# A nanobody against ferrous iron transport protein A

The surface that this nanobody covers on bacterial ferrous iron transport protein A is made of helices, a loop and a neighbouring strand. Leucine, methionine and phenylalanine side chains lie there among charged residues, and the binder meets them mainly through its CDR2 and CDR3 loops. Binding has not been measured, and all structures and effects described here are computed predictions.

Target sequence: MKQNDAQKKTITLEDLQPGDEAIISGYSEEIADELRLLEMGLIIGSAVRMIRRAPLGDPLQIRIRGFDLSLRRNVARGILATPTPLK

Starting nanobody: QVQLVESGGGLVQAGGSLRLSCAASGRTSSLKATGWFRQAQGKEREFVATITRSGDIMYYTNSVKGRFTISRDDATNTVYLQMNSLKPEDTAIYYCAAIVRPKGRFPPEEEAYDYWGQGTQVTVSS

The two are predicted to dock like this:
């Protein structure tokens, strides 16, 4: 039983709600090439914060290293992360 | 080697719209991202927007958020900048630029762009 180990649970960036934070832990195979470009600043181990979704729910705005990105749902769904406990 | 050719610039009244195009040719399979910069008379060139090859990740400078939209047609290797609610402050030469070898931090600074177009003039009157 893996009770109470929520901070090790893998989620995607699409699962985050505004205000949530997480640490990038991996990428799906489908988006790996595009995310290699993003590795200029979106490295595994980087902290991200969910800021908001556009009014139509797509794209998502996230913050990393003080900068904001707009990501389509298909990309956000392919970025794996571990939720960060409240700092 | 990649060539970038901008089009769609011109004269428009404040509040109007223009759509810029950036057509890429040559070794376009190596492109990772394409973006727009602009340079007003007497000012340094500034970042406007960038879109990745897939079209799924976009970043905009704060002064154009909500007014400009960057998009990409992969079939034609063309990137567009739809500019709405134009202001006189948007008057500038607009340059298309592309990244082949990612380097530096994100969002990419001017030095990260490997190829540049010759620019297209946008003039917003009144």

Residues are numbered sequentially along each chain, not by an antibody convention. All mutations are in the binder, and each mutant is made from and compared with the working design, the best one so far.

## CDR2 beside the target's Glu34

The mutant S54V/I57V is predicted to bind more weakly. In the starting binder, Ser54 hydrogen-bonds to the target's Glu34, and Ile57 rests against the target's Leu71 and Val75. Valine removes a hydroxyl at one position and shortens the side chain at the other. Either could matter, but no reliable pose emerges to tell them apart.

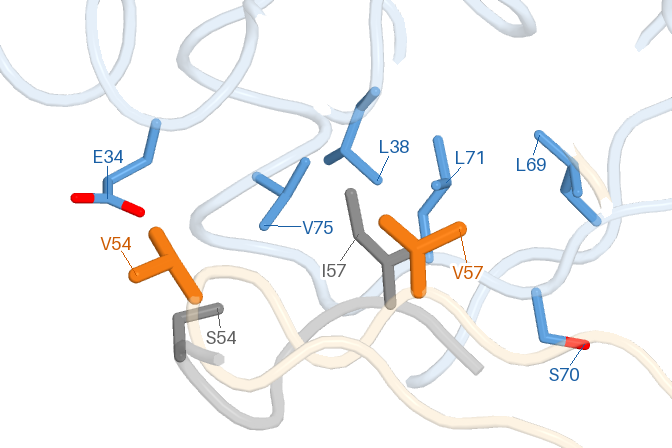
S54V/I57V near target Glu34, Leu71 and Val75, with old side chains gray, new ones orange and target residues blue. In every panel, a dashed line is a polar contact in that particular model; the description keeps to bonds found in a majority of the models.

With S54A/D56N, the modelled interface improves, and this becomes the working design. Binder Asp56 holds a negative charge near target Glu34, whereas neutral Asn56 hydrogen-bonds to that glutamate and keeps the backbone bond to target Arg72. Ala54 gives up the serine's hydrogen bond. Relief of repulsion plausibly outweighs that loss, although the two mutations are not separated.

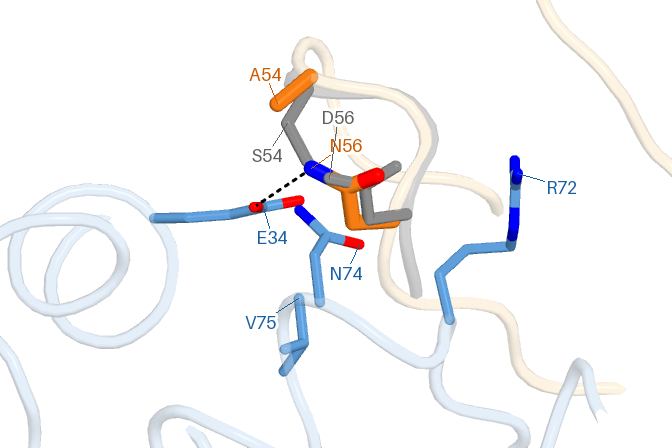
S54A/D56N with target Glu34, Arg72, Asn74 and Val75.

## The nonpolar patch under CDR3

F106G is predicted to be harmful. The binder's Phe106 lies across target Leu38, Met40, Phe67 and Leu69, while glycine makes no lasting contact. Binder Pro108 also replaces Pro107 against Phe67. Losing the ring probably leaves this hydrophobic patch poorly covered.

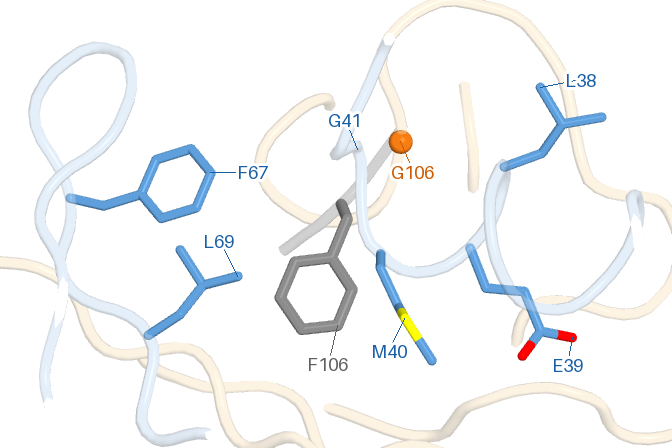
F106G with target Leu38, Met40, Phe67 and Leu69.

## CDR2 between helix and strand

A54G has an essentially neutral predicted effect, and the working design keeps alanine. Both residues only graze target Glu34, so the methyl group appears to contribute little in this setting.

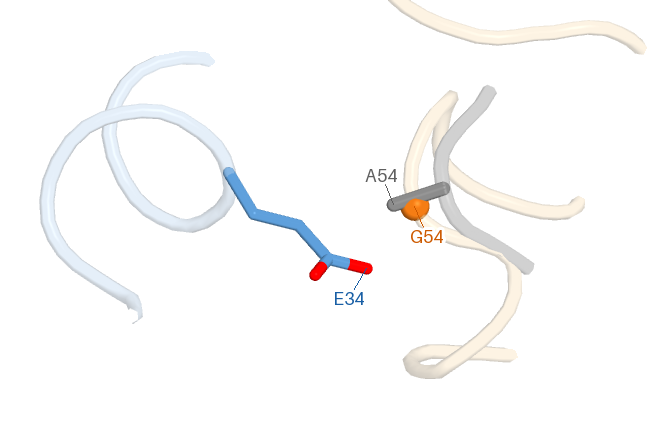
A54G beside target Glu34.

By the model, T52F/N56D is less likely to bind. The binder's Thr52 and Asn56 both hydrogen-bond to target Glu34, and neither replacement does. Phe52 still touches target Leu38, and Asp56 forms a salt bridge with target Arg72, but this apparently does not make up for the bonds lost at the glutamate.

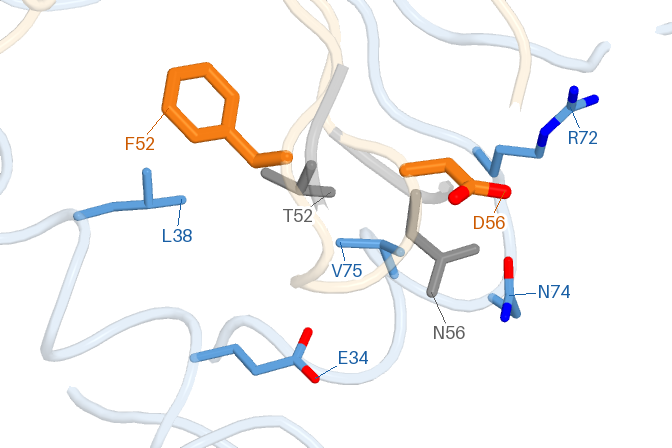
T52F/N56D with target Glu34, Leu38 and Arg72.

N56H/I57F is predicted to bind more tightly, and both mutations are carried forward. The binder's Ile57 contacts target Glu34, Leu35, Leu71 and Val75. Phe57 leaves the glutamate, keeps the others and extends to Ile31, Met40, Leu42, Leu69 and Ile79, suggesting a hydrophobic pocket with room for a ring. His56 loses the backbone bond to target Arg72 but still hydrogen-bonds to Glu34, as the backbones of binder Arg53 and Ala54 now do too.

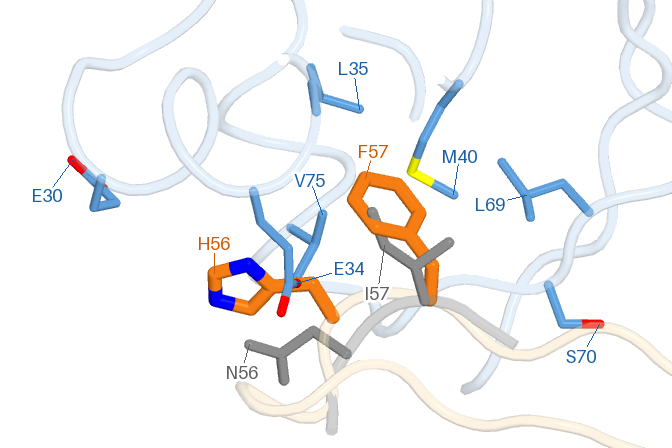
N56H/I57F with target Glu34, Leu35, Met40, Leu69 and Val75.

The predicted effect of K32Q/T52L is negative. In CDR1, Lys32 leans on target Leu37, which glutamine hardly reaches. Leu52 stays against target Glu34 and Leu38 but cannot make threonine's hydrogen bond, and CDR3 loses contact with target Arg65. As with T52F, the missing hydroxyl is a reasonable suspect, though neither mutant isolates it.

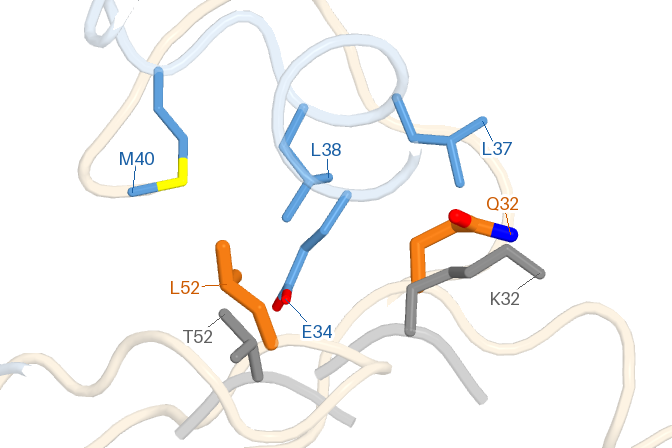
K32Q/T52L with target Glu34, Leu37 and Leu38.

## The surface from the target's Leu38 to Phe67

With F106I/P107F, the modelled interface deteriorates sharply. In the working design, Phe106 covers target Met40, Phe67 and Leu69 while its backbone bonds to Glu39 and Arg65, and Pro107 sits against Phe67. The mutant cannot be placed with confidence. Moving the aromatic ring along by one position and removing a proline may upset both packing and loop shape.

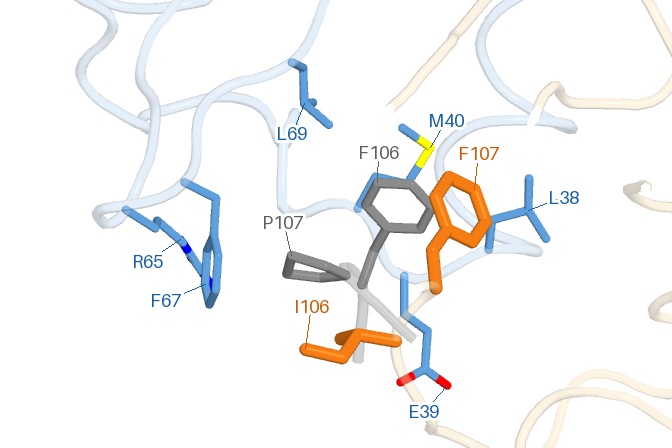
F106I/P107F with target Glu39, Met40, Phe67 and Leu69.

Y59L/F106I is much less likely to bind, by the model. It removes the rings of binder Tyr59 and Phe106, both of which touch target Phe67. Branched aliphatic side chains may cover this surface less well, but there is no dependable pose to confirm it.

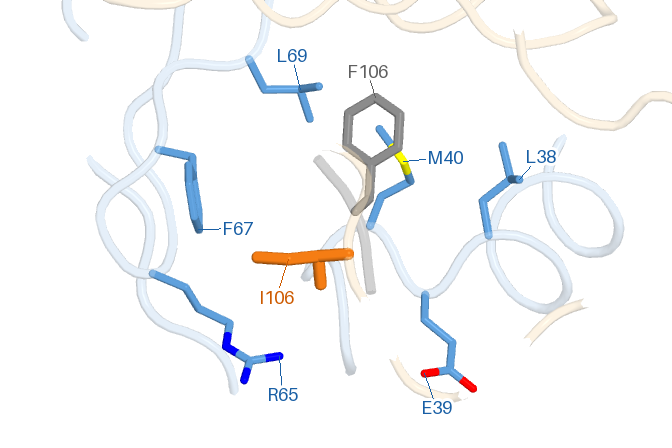
F106I with target Met40, Arg65, Phe67 and Leu69.

Y59L/P102I is predicted to be very harmful. Binder position 59 moves from target Phe67 to Leu69, and position 102 from target Leu38 to Leu37. The whole pose shifts, breaking the backbone bonds from binder Arg53 and Ala54 to target Glu34 and bringing binder Lys65 near the like-charged target Arg63. New framework contacts with target Phe67 and Asp68 do not seem to compensate.

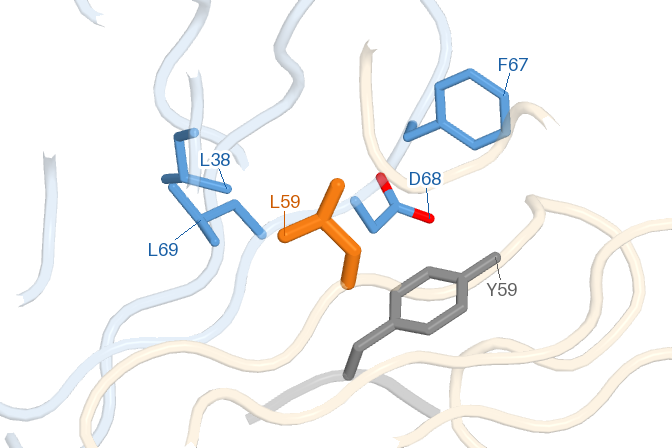
Y59L with target Leu38, Phe67, Asp68 and Leu69.

For P102T/F106I, predicted binding is far weaker, and the model finds no convincing arrangement. The mutant replaces both Pro102, which touches target Leu38, and the Phe106 ring. Every mutant containing F106I fares badly, which fits the result for F106G, but each has a second mutation that may share the blame.

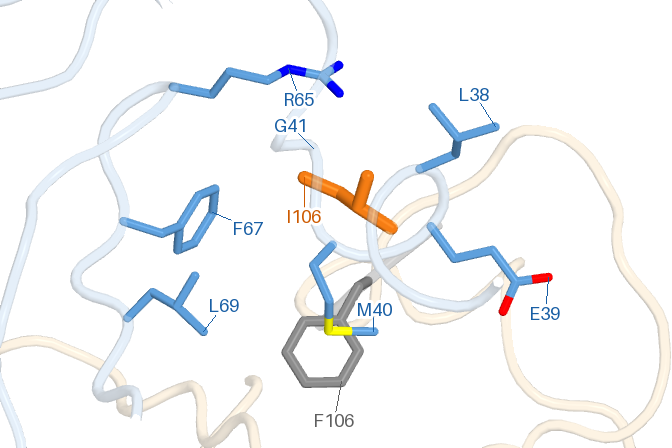
F106I with target Leu38, Met40, Gly41 and Phe67.

G104P is predicted to be helpful and joins the working design. Gly104 only brushes target Leu38 and Glu39, whereas proline settles against Leu38 and makes a backbone hydrogen bond with Glu39. The binder's Lys103 gains a bond to the backbone of target Arg36, although Pro102 leaves Leu38. Proline adds nonpolar surface and may also hold the loop in a shape that suits the target.

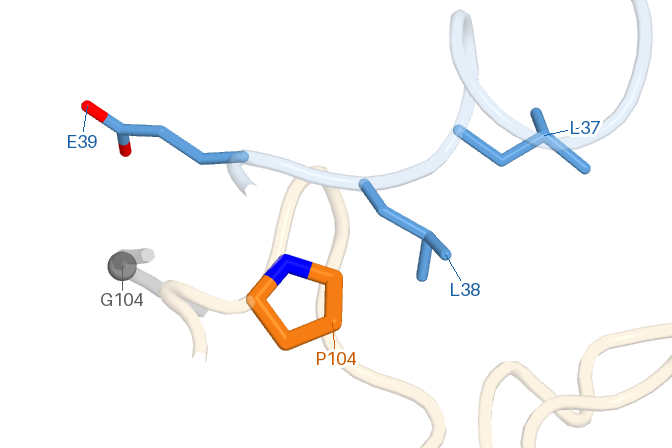
G104P with target Leu37, Leu38 and Glu39.

## The strand edge and the CDR2 pocket

K32D/M58N has a strongly negative predicted effect. The binder's Met58 pairs its backbone with target Ser70 and lies along Ser70, Leu71 and Arg72, while Lys32 touches target Leu37. Both replacements are shorter and polar, and aspartate adds negative charge near an acidic helix. Without a trustworthy pose, these remain only possible causes.

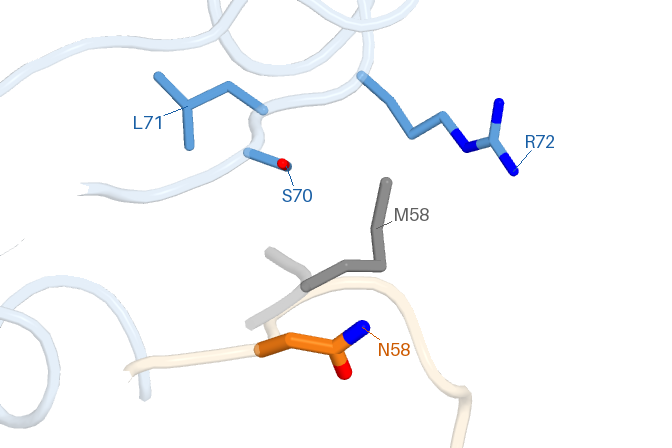
M58N with target Ser70, Leu71 and Arg72.

H56S/F57I is predicted to bind much more weakly. His56 hydrogen-bonds to target Glu30 and Glu34, while serine turns to Arg72 instead. Ile57 keeps target Leu71 and Val75 and touches Glu34 and Leu38, but misses the rest of the pocket. The backbone bonds from binder Arg53 and Ala54 to Glu34 also disappear.

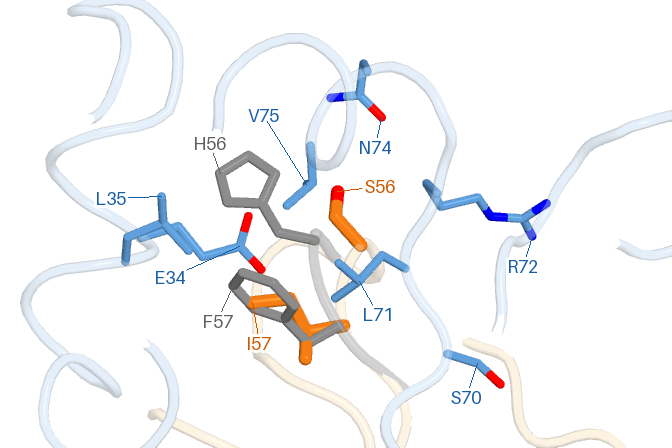
H56S/F57I with target Glu34, Leu35, Leu71, Arg72 and Val75.

With F57I alone, the modelled interface again deteriorates greatly. Position 57 loses target Leu35, Met40, Leu42, Leu69 and Ile79, and the same backbone bonds to Glu34 break even with His56 present. This isolates the value of the phenyl ring, which seems both to fill the pocket and to position the neighbouring CDR2 backbone.

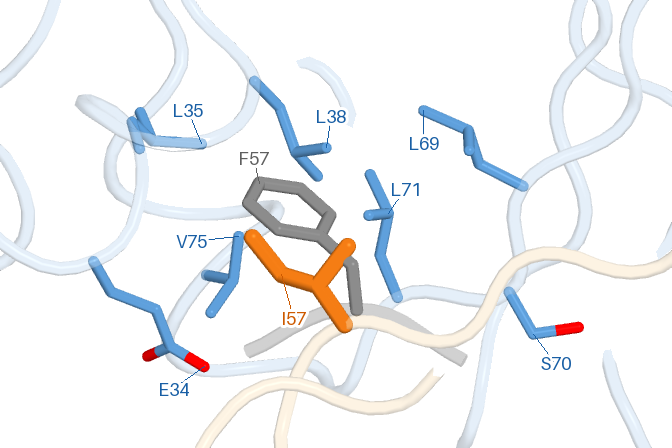
F57I with target Leu35, Leu69, Leu71 and Val75.

## Around the target's glutamates

The model makes H56D/P104G far less likely to bind and offers no secure pose. Aspartate puts a negative charge where histidine bonds to target Glu30 and Glu34, so repulsion is plausible. Glycine also undoes the favourable proline against target Leu38, and the share of each mutation is unknown.

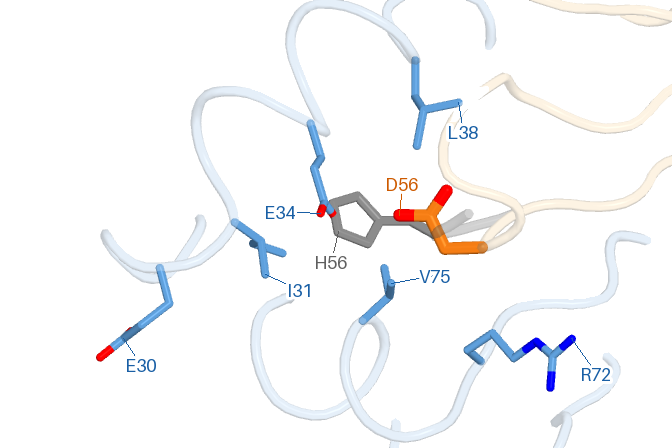
H56D with target Glu30, Ile31, Glu34 and Val75.

R105F/P107I is predicted to be severely harmful. The binder's Arg105 forms a salt bridge with target Glu39, which phenylalanine cannot do, and Pro107 contacts target Phe67. The mutant's placement is uncertain, so lost charge pairing and a looser loop are only inferences.

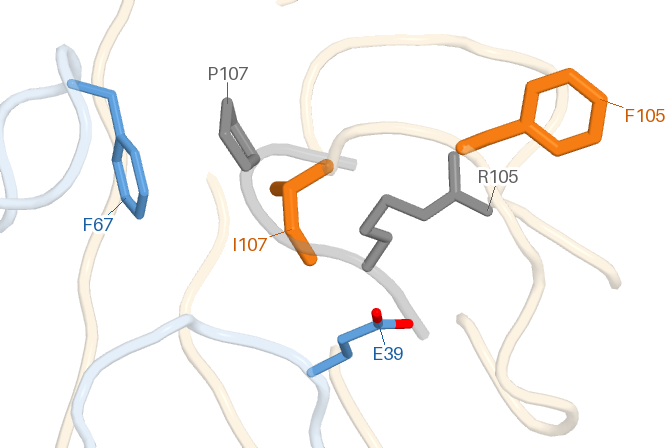
R105F/P107I laid onto the earlier design's pose, with target Glu39 and Phe67.

For T52I/R105S, the predicted effect is strongly negative, with no well-defined complex. Isoleucine lacks the hydroxyl that Thr52 offers to target Glu34, and serine lacks the charge that Arg105 offers to Glu39. Removing a polar partner from each loop may explain the result.

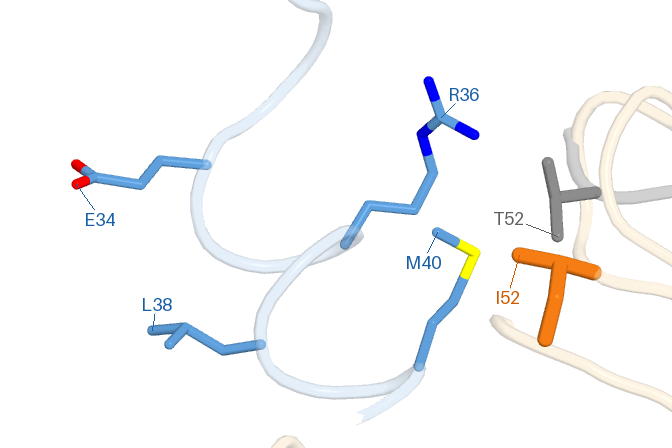
T52I with target Glu34, Arg36, Leu38 and Met40.

## The whole interface

The best design carries S54A/D56H/I57F/G104P and is predicted to bind much more tightly than the starting nanobody, with a confidently modelled interface.

Final sequence: QVQLVESGGGLVQAGGSLRLSCAASGRTSSLKATGWFRQAQGKEREFVATITRAGHFMYYTNSVKGRFTISRDDATNTVYLQMNSLKPEDTAIYYCAAIVRPKPRFPPEEEAYDYWGQGTQVTVSS

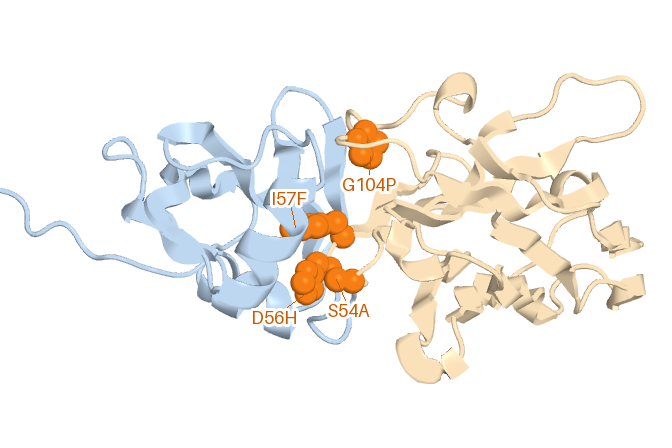
The final complex, with the target pale blue, the binder pale orange and the side chains that differ from the start as orange spheres.

The predictions favour a binder with two aromatic anchors, each supported by a single mutation. Phe57 fills the pocket lined by target Leu35, Met40, Leu42, Leu69, Leu71, Val75 and Ile79, and Phe106 covers target Leu38 and Met40. Proline is preferred to glycine at binder position 104, where the loop meets the backbone of target Glu39.

The target's glutamates appear to want hydrogen-bond donors or positive charge, supplied by Thr52, His56 and Arg105, with a small residue tolerated at binder position 54. The evidence for these polar partners comes from paired mutations, as does the case for keeping binder Lys32, Met58, Tyr59, Pro102 and Pro107. By the model, the changes to avoid are smaller side chains at the aromatic anchors, an acidic residue at position 56, and the removal of polar partners for target Glu34 and Glu39.